# Shaping a minibinder for an McrC family protein

Target, an McrC family protein from Xanthomonas hortorum (possibly a single domain): MEKLFETYVAKHFKKQRPAHLVLGAQVRQHHLVRHGDAQWFQLRPDMVISRQGIDVLVLDTKWKLLDAGQETSVGKYGLNQGDFYQLHAYGRSYLGGQGVLALVYPRTDQLNRPLPVFDFPDSEGLQLWVLPFCLKQSEILLPDGWRWPEHDTTSYVPQHLRW

Starting binder, 79 residues: MRKLTPEEVAERFKNEMKNATTKEEKEAIIKKYADYVEREYGVDYKDIKKEYIKSMGPKAEADAEDVFYFMLMYVEVNQ

Predicted structure:
Amino acid sequence: MEKLFETYVAKHFKKQRPAHLVLGAQVRQHHLVRHGDAQWFQLRPDMVISRQGIDVLVLDTKWKLLDAGQETSVGKYGLNQGDFYQLHAYGRSYLGGQGVLALVYPRTDQLNRPLPVFDFPDSEGLQLWVLPFCLKQSEILLPDGWRWPEHDTTSYVPQHLRW
Amino acid sequence: MRKLTPEEVAERFKNEMKNATTKEEKEAIIKKYADYVEREYGVDYKDIKKEYIKSMGPKAEADAEDVFYFMLMYVEVNQ
């Protein structure tokens, strides 16, 4: 199911994104560490969005149920700590510590809207969004006020979005 | 007549569901299109529903429309 969902989301997200952004799937450009001249522990995000050759959004999909009603420090909506470590590593390697990370889960009655944004405290520009994918709409449901990176503008980003 | 793609099935399904006002009408439309997909794509709705419930839990089994969209995703990826 994980690979089936990843494939489906990638196919339909390619239709959903603005045409000036490039979607790469199964990206393998970076490694977690260097040891001498060797690079080890390849970082493999499910999808990367780039603008004019600059990576601006990294996404992973998860075929797992979340519960938005479990907004507690114990429950954490059912989120997995390891997934957050992995996405943080993607943000450092692919996005240079600034940009948007997304974890995409199936939409359900218990997760029918984006969760409130997650910030990484030592990164002033790295955000993680938890987003539902709606099978009916065949789209990732984006947060209110979501704005895609513009083609030729680098200076303005809404306060709650960090491109 | 050629086999409808999963996207064409979804489009026709949505158009019919838009005009349905009762639970019985919606269930009939779901059955009609699920039977088509079973026949034309060689899949078993019961097996698809089991896989959906295994992943999505007991709440999901009450929504036949969601199971149908899952079925369309399944056949679209596996064709």
């Amino acid at each position: 199911m994980e690979k089936l969902f990843e494939t489906y989301v990638a196919k339909h997200f390619k239709k959903q994104r603005p045409a000036h952004l490039v979607l790469g799937a199964q990206v393998r450009q970076h490694h977690l560490v260097r040891h001498g001249d060797a690079q080890w522990f390849q970082l493999r995000p499910d999808m990367v969005i780039s603008r004019q050759g600059i990576d601006v959004l990294v996404l992973d999909t998860k075929w797992k149920l979340l519960d938005a009603g479990q907004e507690t420090s114990v429950g954490k909506y059912g989120l997995n700590q390891g997934d957050f470590y992995q996405l943080h590593a993607y943000g450092r390697s692919y996005l240079g510590g600034q940009g948007v990370l997304a974890l995409v889960y199936p939409r359900t009655d218990q997760l029918n809207r984006p969760l409130p944004v997650f910030d990484f405290p030592d990164s002033e520009g790295l955000q993680l969004w938890v987003l539902p994918f709606c099978l009916k709409q065949s789209e990732i449901l984006l947060p209110d006020g979501w704005r895609w990176p513009e083609h030729d503008t680098t200076s303005y980003v809404p306060q709650h979005l960090r491109w | 007549m050629r086999k409808l793609t999963p996207e064409e099935v979804a489009e026709r399904f949505k158009n019919e569901m838009k005009n349905a006002t009762t639970k019985e009408e919606k269930e009939a439309i779901i059955k009609k299109y699920a039977d088509y997909v079973e026949r034309e794509y060689g899949v078993d709705y019961k097996d698809i529903k089991k896989e959906y419930i295994k992943s999505m839990g007991p709440k999901a089994e009450a929504d036949a429309e969601d199971v149908f969209y899952f079925m369309l995703m399944y056949v679209e990826v596996n064709q």

The target site combines a helical face (L4, F5, T7, Y8, K11, K15) with nearby loops (including M1, W63, L65, L135 and K136) and the strand residue P106. The binder meets it mainly through helices 3 and 4.

All structures and effects here are computed, not measured. Each variant is compared with the working design, the best so far, which is initially the starting binder. Substitutions are always in the binder, and target residues are identified as such.

## E65Q/F70H

Rate E65Q/F70H: does it help, hurt or make no difference?

Prediction: It hurts. On helix 4, neutral Q65 gives up the salt bridge from E65 to target K136. F70 packs against target M1 and W63, while the more polar H70 touches target W63 and L135. Binder E7 also loses its salt bridge to target K15. Either substitution could be responsible, and neither is kept.

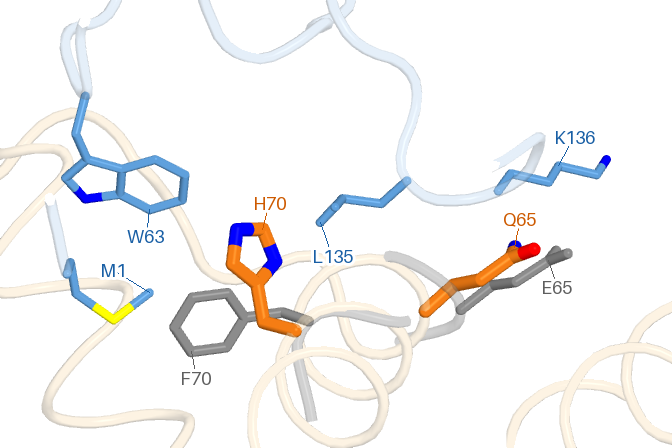
F70H and E65Q near target M1, W63, L135 and K136, with old side chains gray, new ones orange and target residues blue. Dashes in these pictures mark polar contacts in a single prediction; some don't hold up in repeat predictions, and the text doesn't count them.

## K59Y/Y69H/F70N/E76L

Is K59Y/Y69H/F70N/E76L a stronger binder than the working design?

Prediction: No, far weaker, with no reliable placement on the target. Helix 4 loses Y69, which rests on target L135 and K136, along with F70. Leucine cannot reproduce E76's salt bridge to target K11 or its hydrogen bond to target H12. K59, in a loop, only grazes the target, so the helix changes are the likelier causes.

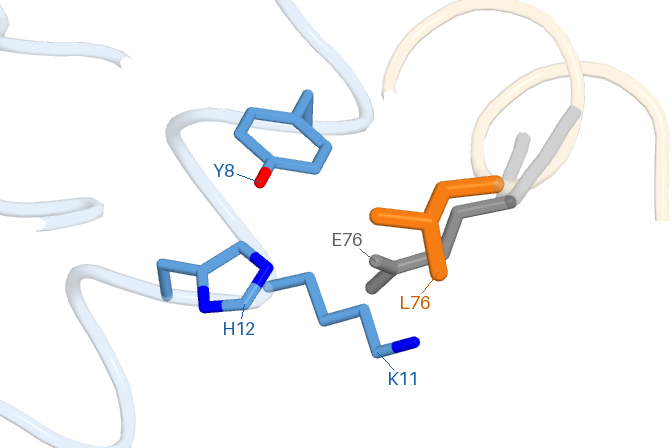
E76L near target Y8, K11 and H12, overlaid on the working design's pose.

## E51L/E76D

Is E51L/E76D harmful or helpful to the complex?

Prediction: Helpful. On helix 3, L51 touches target M1 as E51 does, and a nonpolar side chain plausibly suits methionine better. The shorter D76 keeps the contact with target Y8 and the salt bridge to target K11, but gives up packing on that lysine and the hydrogen bond to target H12. The credit cannot be divided, and both substitutions enter the working design.

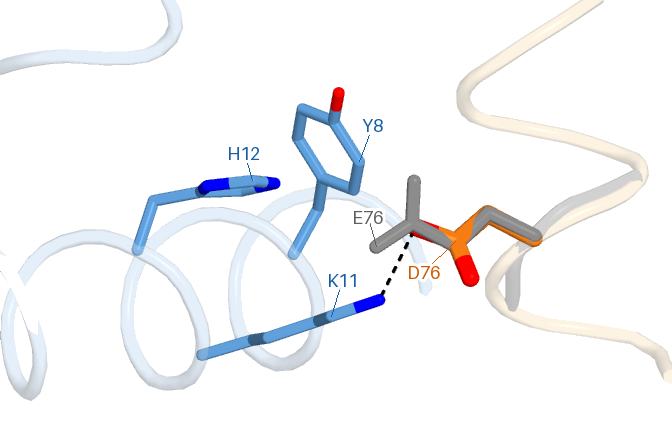
E76D beside target Y8, K11 and H12.

## E65R/D76N

Does binding get worse or better with E65R/D76N?

Prediction: Much worse, most likely, and the binder sits differently. Both substitutions remove an acid near a target lysine. R65 makes no lasting contact, whereas E65 brushes target K136. N76 loses the salt bridge to target K11 and ends up against target W63. The lost charge pairing may help explain the move.

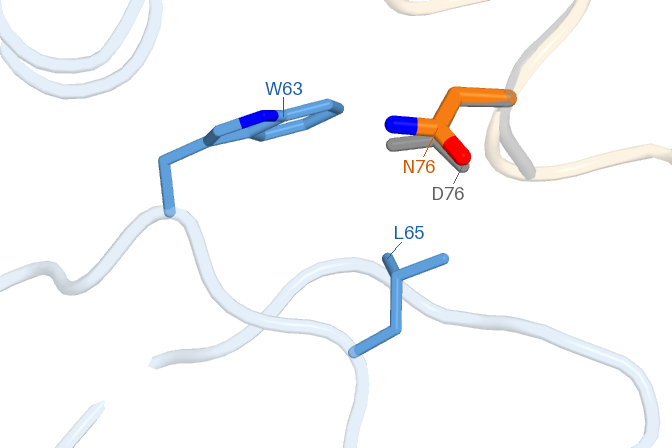
D76N with target W63 and L65, the working design overlaid on the variant's pose.

## L51E/S55K/Y69F/F70I

What is the verdict on L51E/S55K/Y69F/F70I: tighter, looser or the same?

Prediction: Looser. Neither E51 nor I70 keeps its predecessor's contact with target M1. On helix 3, S55 touches that methionine and hydrogen-bonds to target W63; K55 instead packs on the tryptophan and forms a salt bridge with target E2. F69 preserves the packing of Y69. The new charge pair apparently cannot offset the losses around target M1.

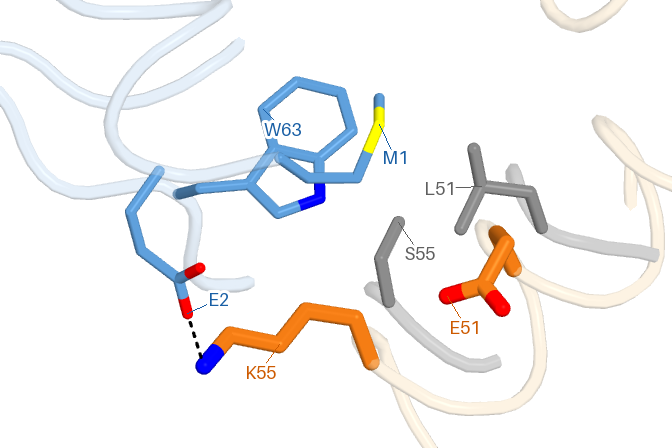
S55K and L51E near target M1, E2 and W63.

## Y52N/Y69L/M73E/Y74F

Does Y52N/Y69L/M73E/Y74F weaken or strengthen binding?

Prediction: It weakens it greatly, leaving no dependable pose. M73, on helix 4, nests among target L4, F5, Y8, W63 and L135, where a charged glutamate would be costly to bury. That is a likely cause, but the variant also replaces the tyrosines touching target W63 (Y52), L135 and K136 (Y69), and L4 (Y74).

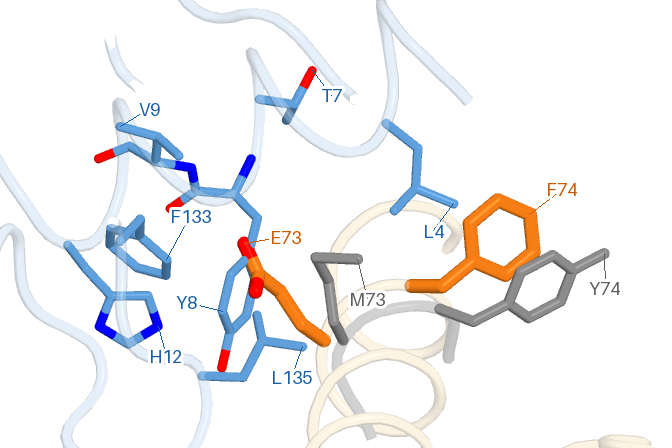
M73E and Y74F with target residues including L4, Y8 and L135, overlaid on the working design's pose.

## F70L/D76H

How does F70L/D76H rate: a help, a hindrance or neutral?

Prediction: A major hindrance, and the model cannot place the binder with confidence. Leucine stays hydrophobic but lacks the flat ring that F70 lays against target M1 and W63. Histidine removes the negative charge facing target K11. Either loss could matter.

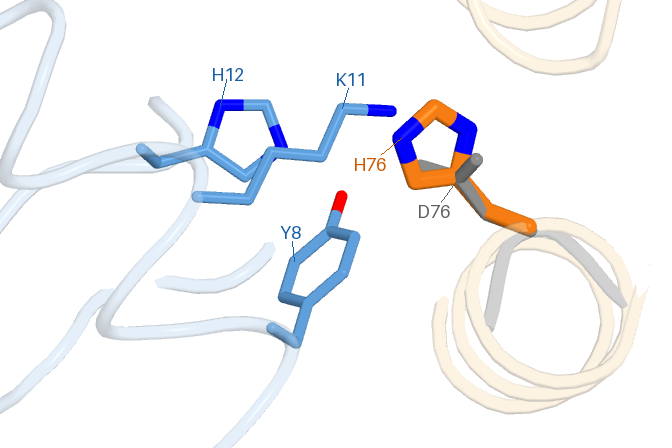
D76H near target Y8, K11 and H12, overlaid on the working design's pose.

## M56Y/K59N

Does M56Y/K59N bind more strongly than the working design?

Prediction: No, more weakly. M56, on helix 3, fits against target W63, L65 and P106. Y56 keeps the first two but trades the proline for target T108, while N59 loses a glancing contact with target L65. Binder Y52, S55 and M73 lose packing on target W63, M1 and F5, respectively, suggesting that the rigid ring disturbs the wider fit.

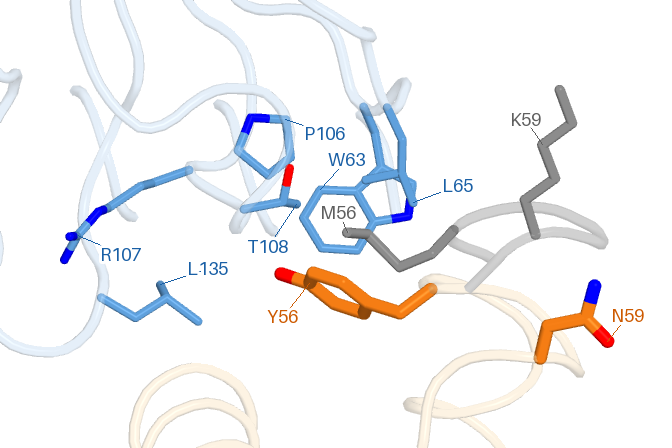
M56Y and K59N with target residues including W63, L65, P106 and T108.

## D63N/D76E

Does D63N/D76E harm or help the complex?

Prediction: It helps. The longer E76 keeps the salt bridge to target K11, regains packing on it and again hydrogen-bonds to target H12. Binder position 63, in a loop, has no lasting target contact before or after, though removing its charge could act indirectly. Both substitutions join the working design.

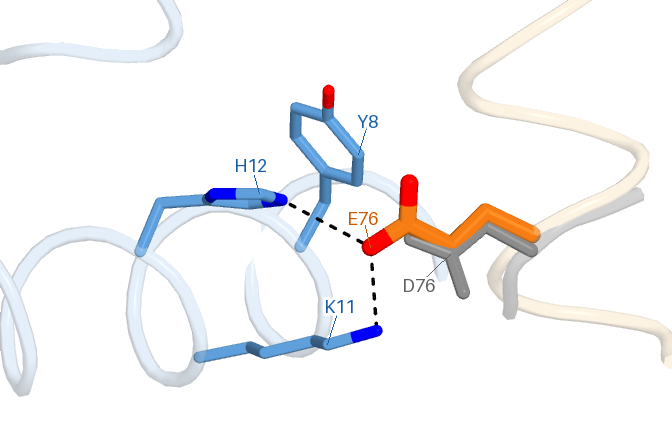
D76E beside target Y8, K11 and H12.

## K3R/N78V

Is binding worse or better with K3R/N78V?

Prediction: Most likely neither. Binder position 3, in a loop, stays clear of the target. Position 78, on helix 4, only skims target L4 as either asparagine or valine, probably too lightly for added hydrophobicity to count. The working design is unchanged.

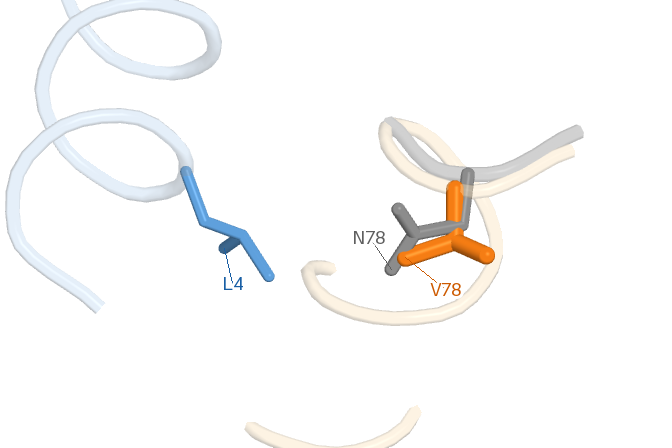
N78V beside target L4.

## A34G/E38K/I48M/E76D

Is binding with A34G/E38K/I48M/E76D tighter, looser or the same?

Prediction: Tighter. Positions 34 and 38 on helix 2 and 48 on helix 3 make no sustained target contact. D76 keeps its salt bridge but again drops the packing on target K11 and the bond to target H12, while M56 gains contact with target K64. The contacts do not clearly explain the gain. Position 76 has now switched both ways in improved variants, so neither acid is clearly preferable. All four substitutions carry forward.

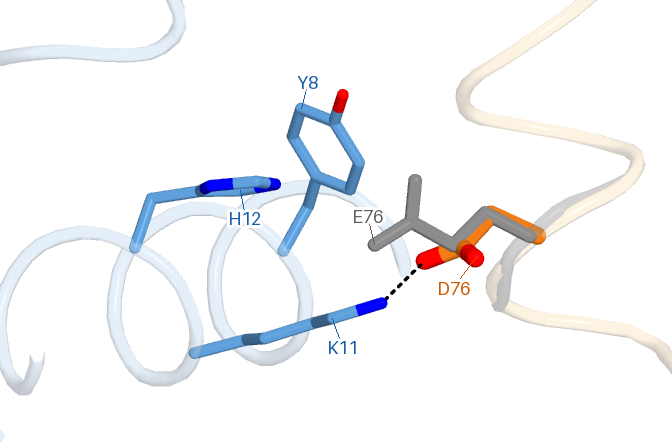
E76D next to target Y8, K11 and H12.

## M56N/M73F/Y74F/D76E

Is binding weakened or strengthened by M56N/M73F/Y74F/D76E?

Prediction: Greatly weakened. N56 gains a hydrogen bond to the backbone of target L65 but loses target W63 and P106. F73 exchanges target W63 for M1, and F74 leaves target L4. E76 keeps the salt bridge. New contacts elsewhere include a hydrogen bond from binder N63 to target D109, but they apparently cannot replace the two methionines' fit around the tryptophan.

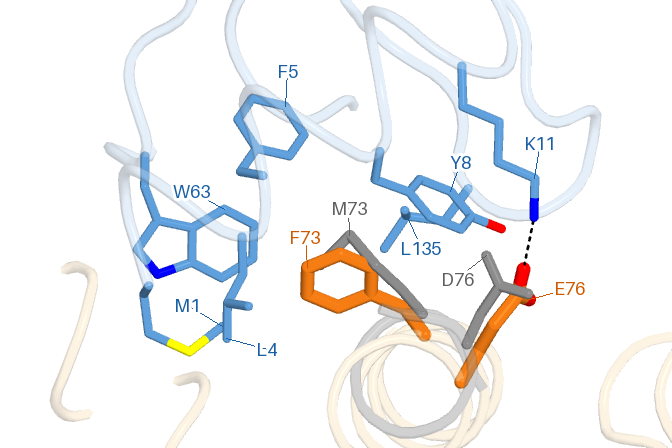
M73F and D76E with target M1, L4, F5, Y8, K11, W63 and L135.

## D76Y/V77F

Rate D76Y/V77F: is it helpful, hurtful or neutral?

Prediction: Very hurtful. Y76 packs on target Y8 and K11, but offers the lysine a hydrogen bond in place of a salt bridge. F77 meets target L4, T7 and Y8, just as V77 does. M73 loses target F5, and Y74 loses target L4. Besides removing a charge, the added rings may prop helix 4 away from the surface.

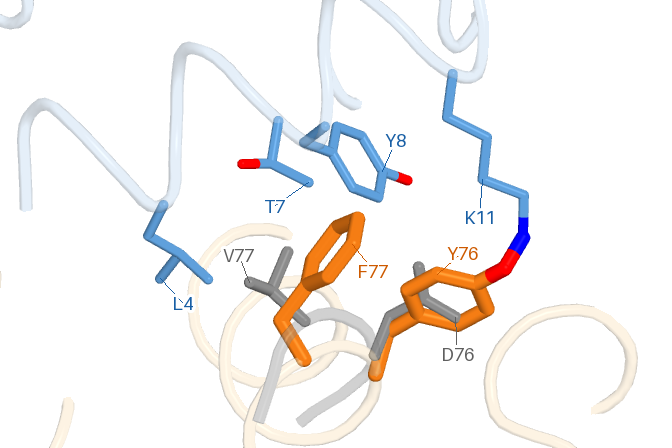
V77F and D76Y against target L4, T7, Y8 and K11.

## Y52F/S55T/M73F/V77Y

Is Y52F/S55T/M73F/V77Y the stronger binder when set against the working design?

Prediction: No, it is much weaker. F52 and T55 preserve their predecessors' contacts. F73 again misses target W63, Y77 loses target Y8, and L51 parts from target M1. The larger rings on helix 4 are the likelier culprits, since methionine can bend into a space that phenylalanine may not fit.

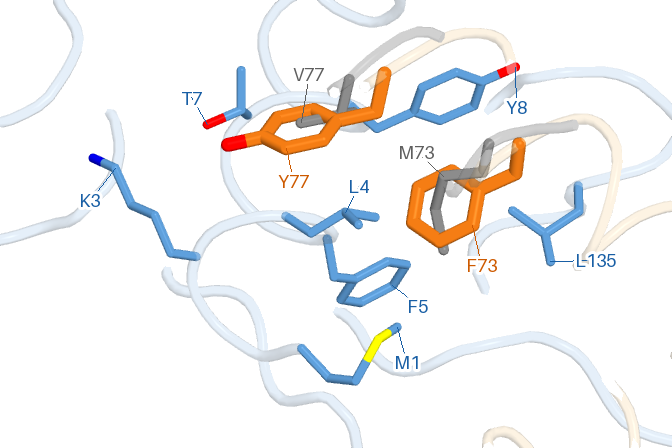
M73F and V77Y with target residues including L4, F5, T7, Y8 and L135.

## Y69R/F70A/M73K/Y74F

Is Y69R/F70A/M73K/Y74F helpful or harmful to the complex?

Prediction: Very harmful, and the binder adopts another pose. R69 loses its hold on the target, A70 only brushes target M1 and L4, and K73 touches just target M1. F74 now occupies much of M73's former site, among target M1, F5, Y8, W63 and L135. The rearrangement suggests that this patch favors a nonpolar occupant over lysine.

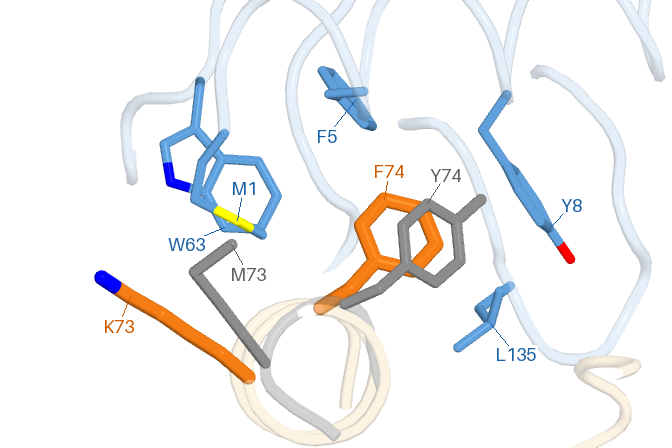
M73K and Y74F with target M1, F5, Y8, W63 and L135, the working design overlaid on the variant's pose.

## F70Q/M73K

Does F70Q/M73K make binding worse or better?

Prediction: Far worse, most likely, with no convincing pose. Both original side chains pack on target W63 from neighboring turns of helix 4. A polar amide and a charged amine would give up hydrogen bonds to water on entering this hydrophobic patch, probably with little in return.

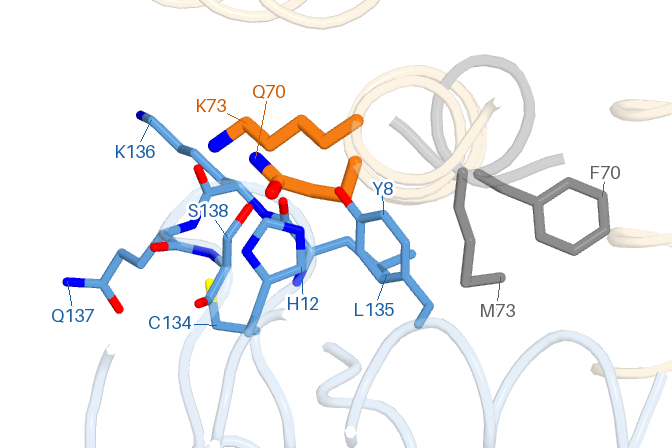
M73K and F70Q with target residues including Y8, H12, L135 and K136, overlaid on the working design's pose.

## K14Y/M56I/A60D/Y69R

What is your verdict on K14Y/M56I/A60D/Y69R: tighter, looser or unchanged?

Prediction: Much looser, and the placement is uncertain. K14, on helix 1, packs on target K136 and hydrogen-bonds to its backbone. R69 would put a positive charge beside that same target lysine. Branched I56 may lack methionine's reach, and D60 adds a loop charge near target L65. The individual effects cannot be separated.

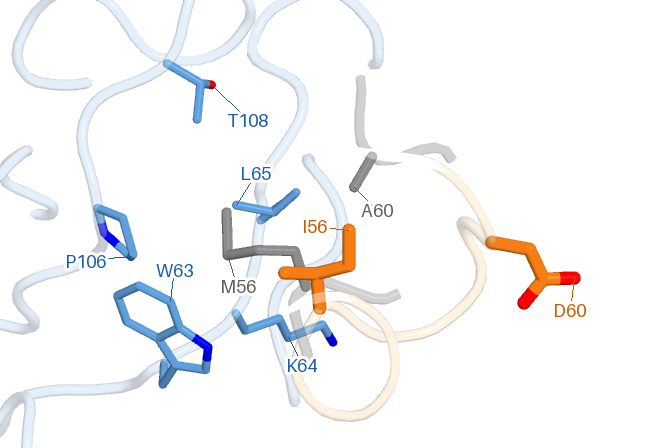
M56I and A60D near target W63, K64, L65, P106 and T108.

## Y52V/F70L

Does Y52V/F70L strengthen or weaken binding?

Prediction: It weakens it sharply. The short V52 no longer reaches target W63. L70 still touches that tryptophan but swaps target M1 for L135. M73 also loses target W63, and binder D66 loses a salt bridge to target R107. Hydrophobicity alone seems insufficient here without the right size and shape.

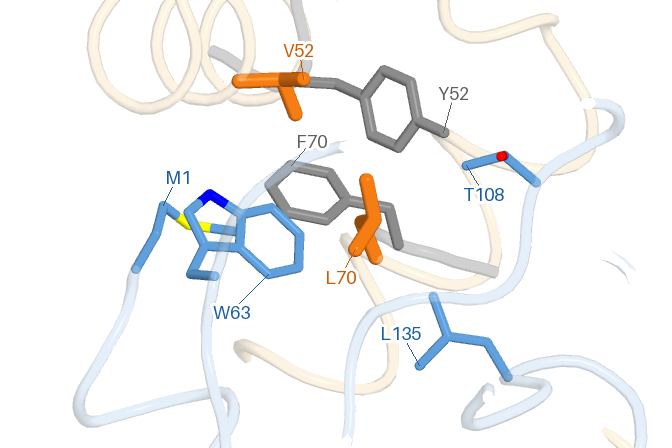
F70L and Y52V near target M1, W63, T108 and L135.

## What the target wants

The best design carries A34G/E38K/I48M/E51L/D63N/E76D. It is predicted to bind far better than the starting binder, with a confidently modelled interface.

Final sequence: MRKLTPEEVAERFKNEMKNATTKEEKEAIIKKYGDYVKREYGVDYKDMKKLYIKSMGPKAEANAEDVFYFMLMYVDVNQ

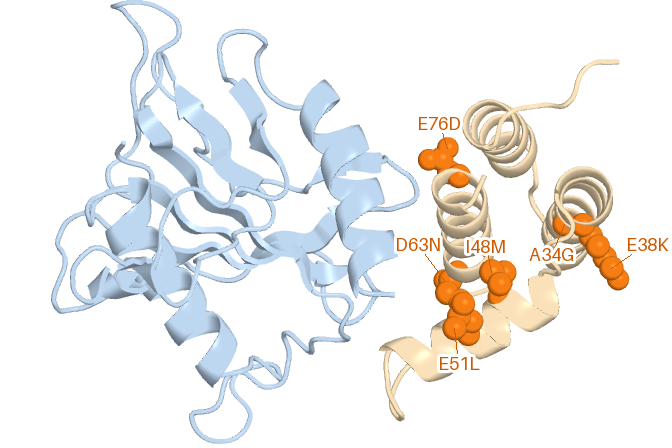
The whole final complex, with the target pale blue, the binder pale orange and side chains that differ from the start shown as orange spheres.

Every variant combines substitutions, so preferences at single positions are inferences. The predictions favor a closely fitted hydrophobic center: flexible M73 among target L4, F5, Y8, W63 and L135, with M56 and the rings of Y52 and F70 also meeting target W63. Around it, they favor nonpolar L51 on target M1, small S55 hydrogen-bonding to target W63, aromatic Y69 on target L135 and K136, Y74 on target L4, and compact V77 against the target helix.

At the rim, the predictions favor an acid at position 76, either aspartate or glutamate, to pair with target K11. Binder K14 and D66 add polar links to target K136 and R107, although D66 also lies near the like charge of target D109.

They disfavor charge at position 73, polar or smaller side chains at 70, bulky rings at 56, 73 or 77, and loss of the acid at 76. New polar contacts do not appear to make up for disturbed packing around target M1 and W63.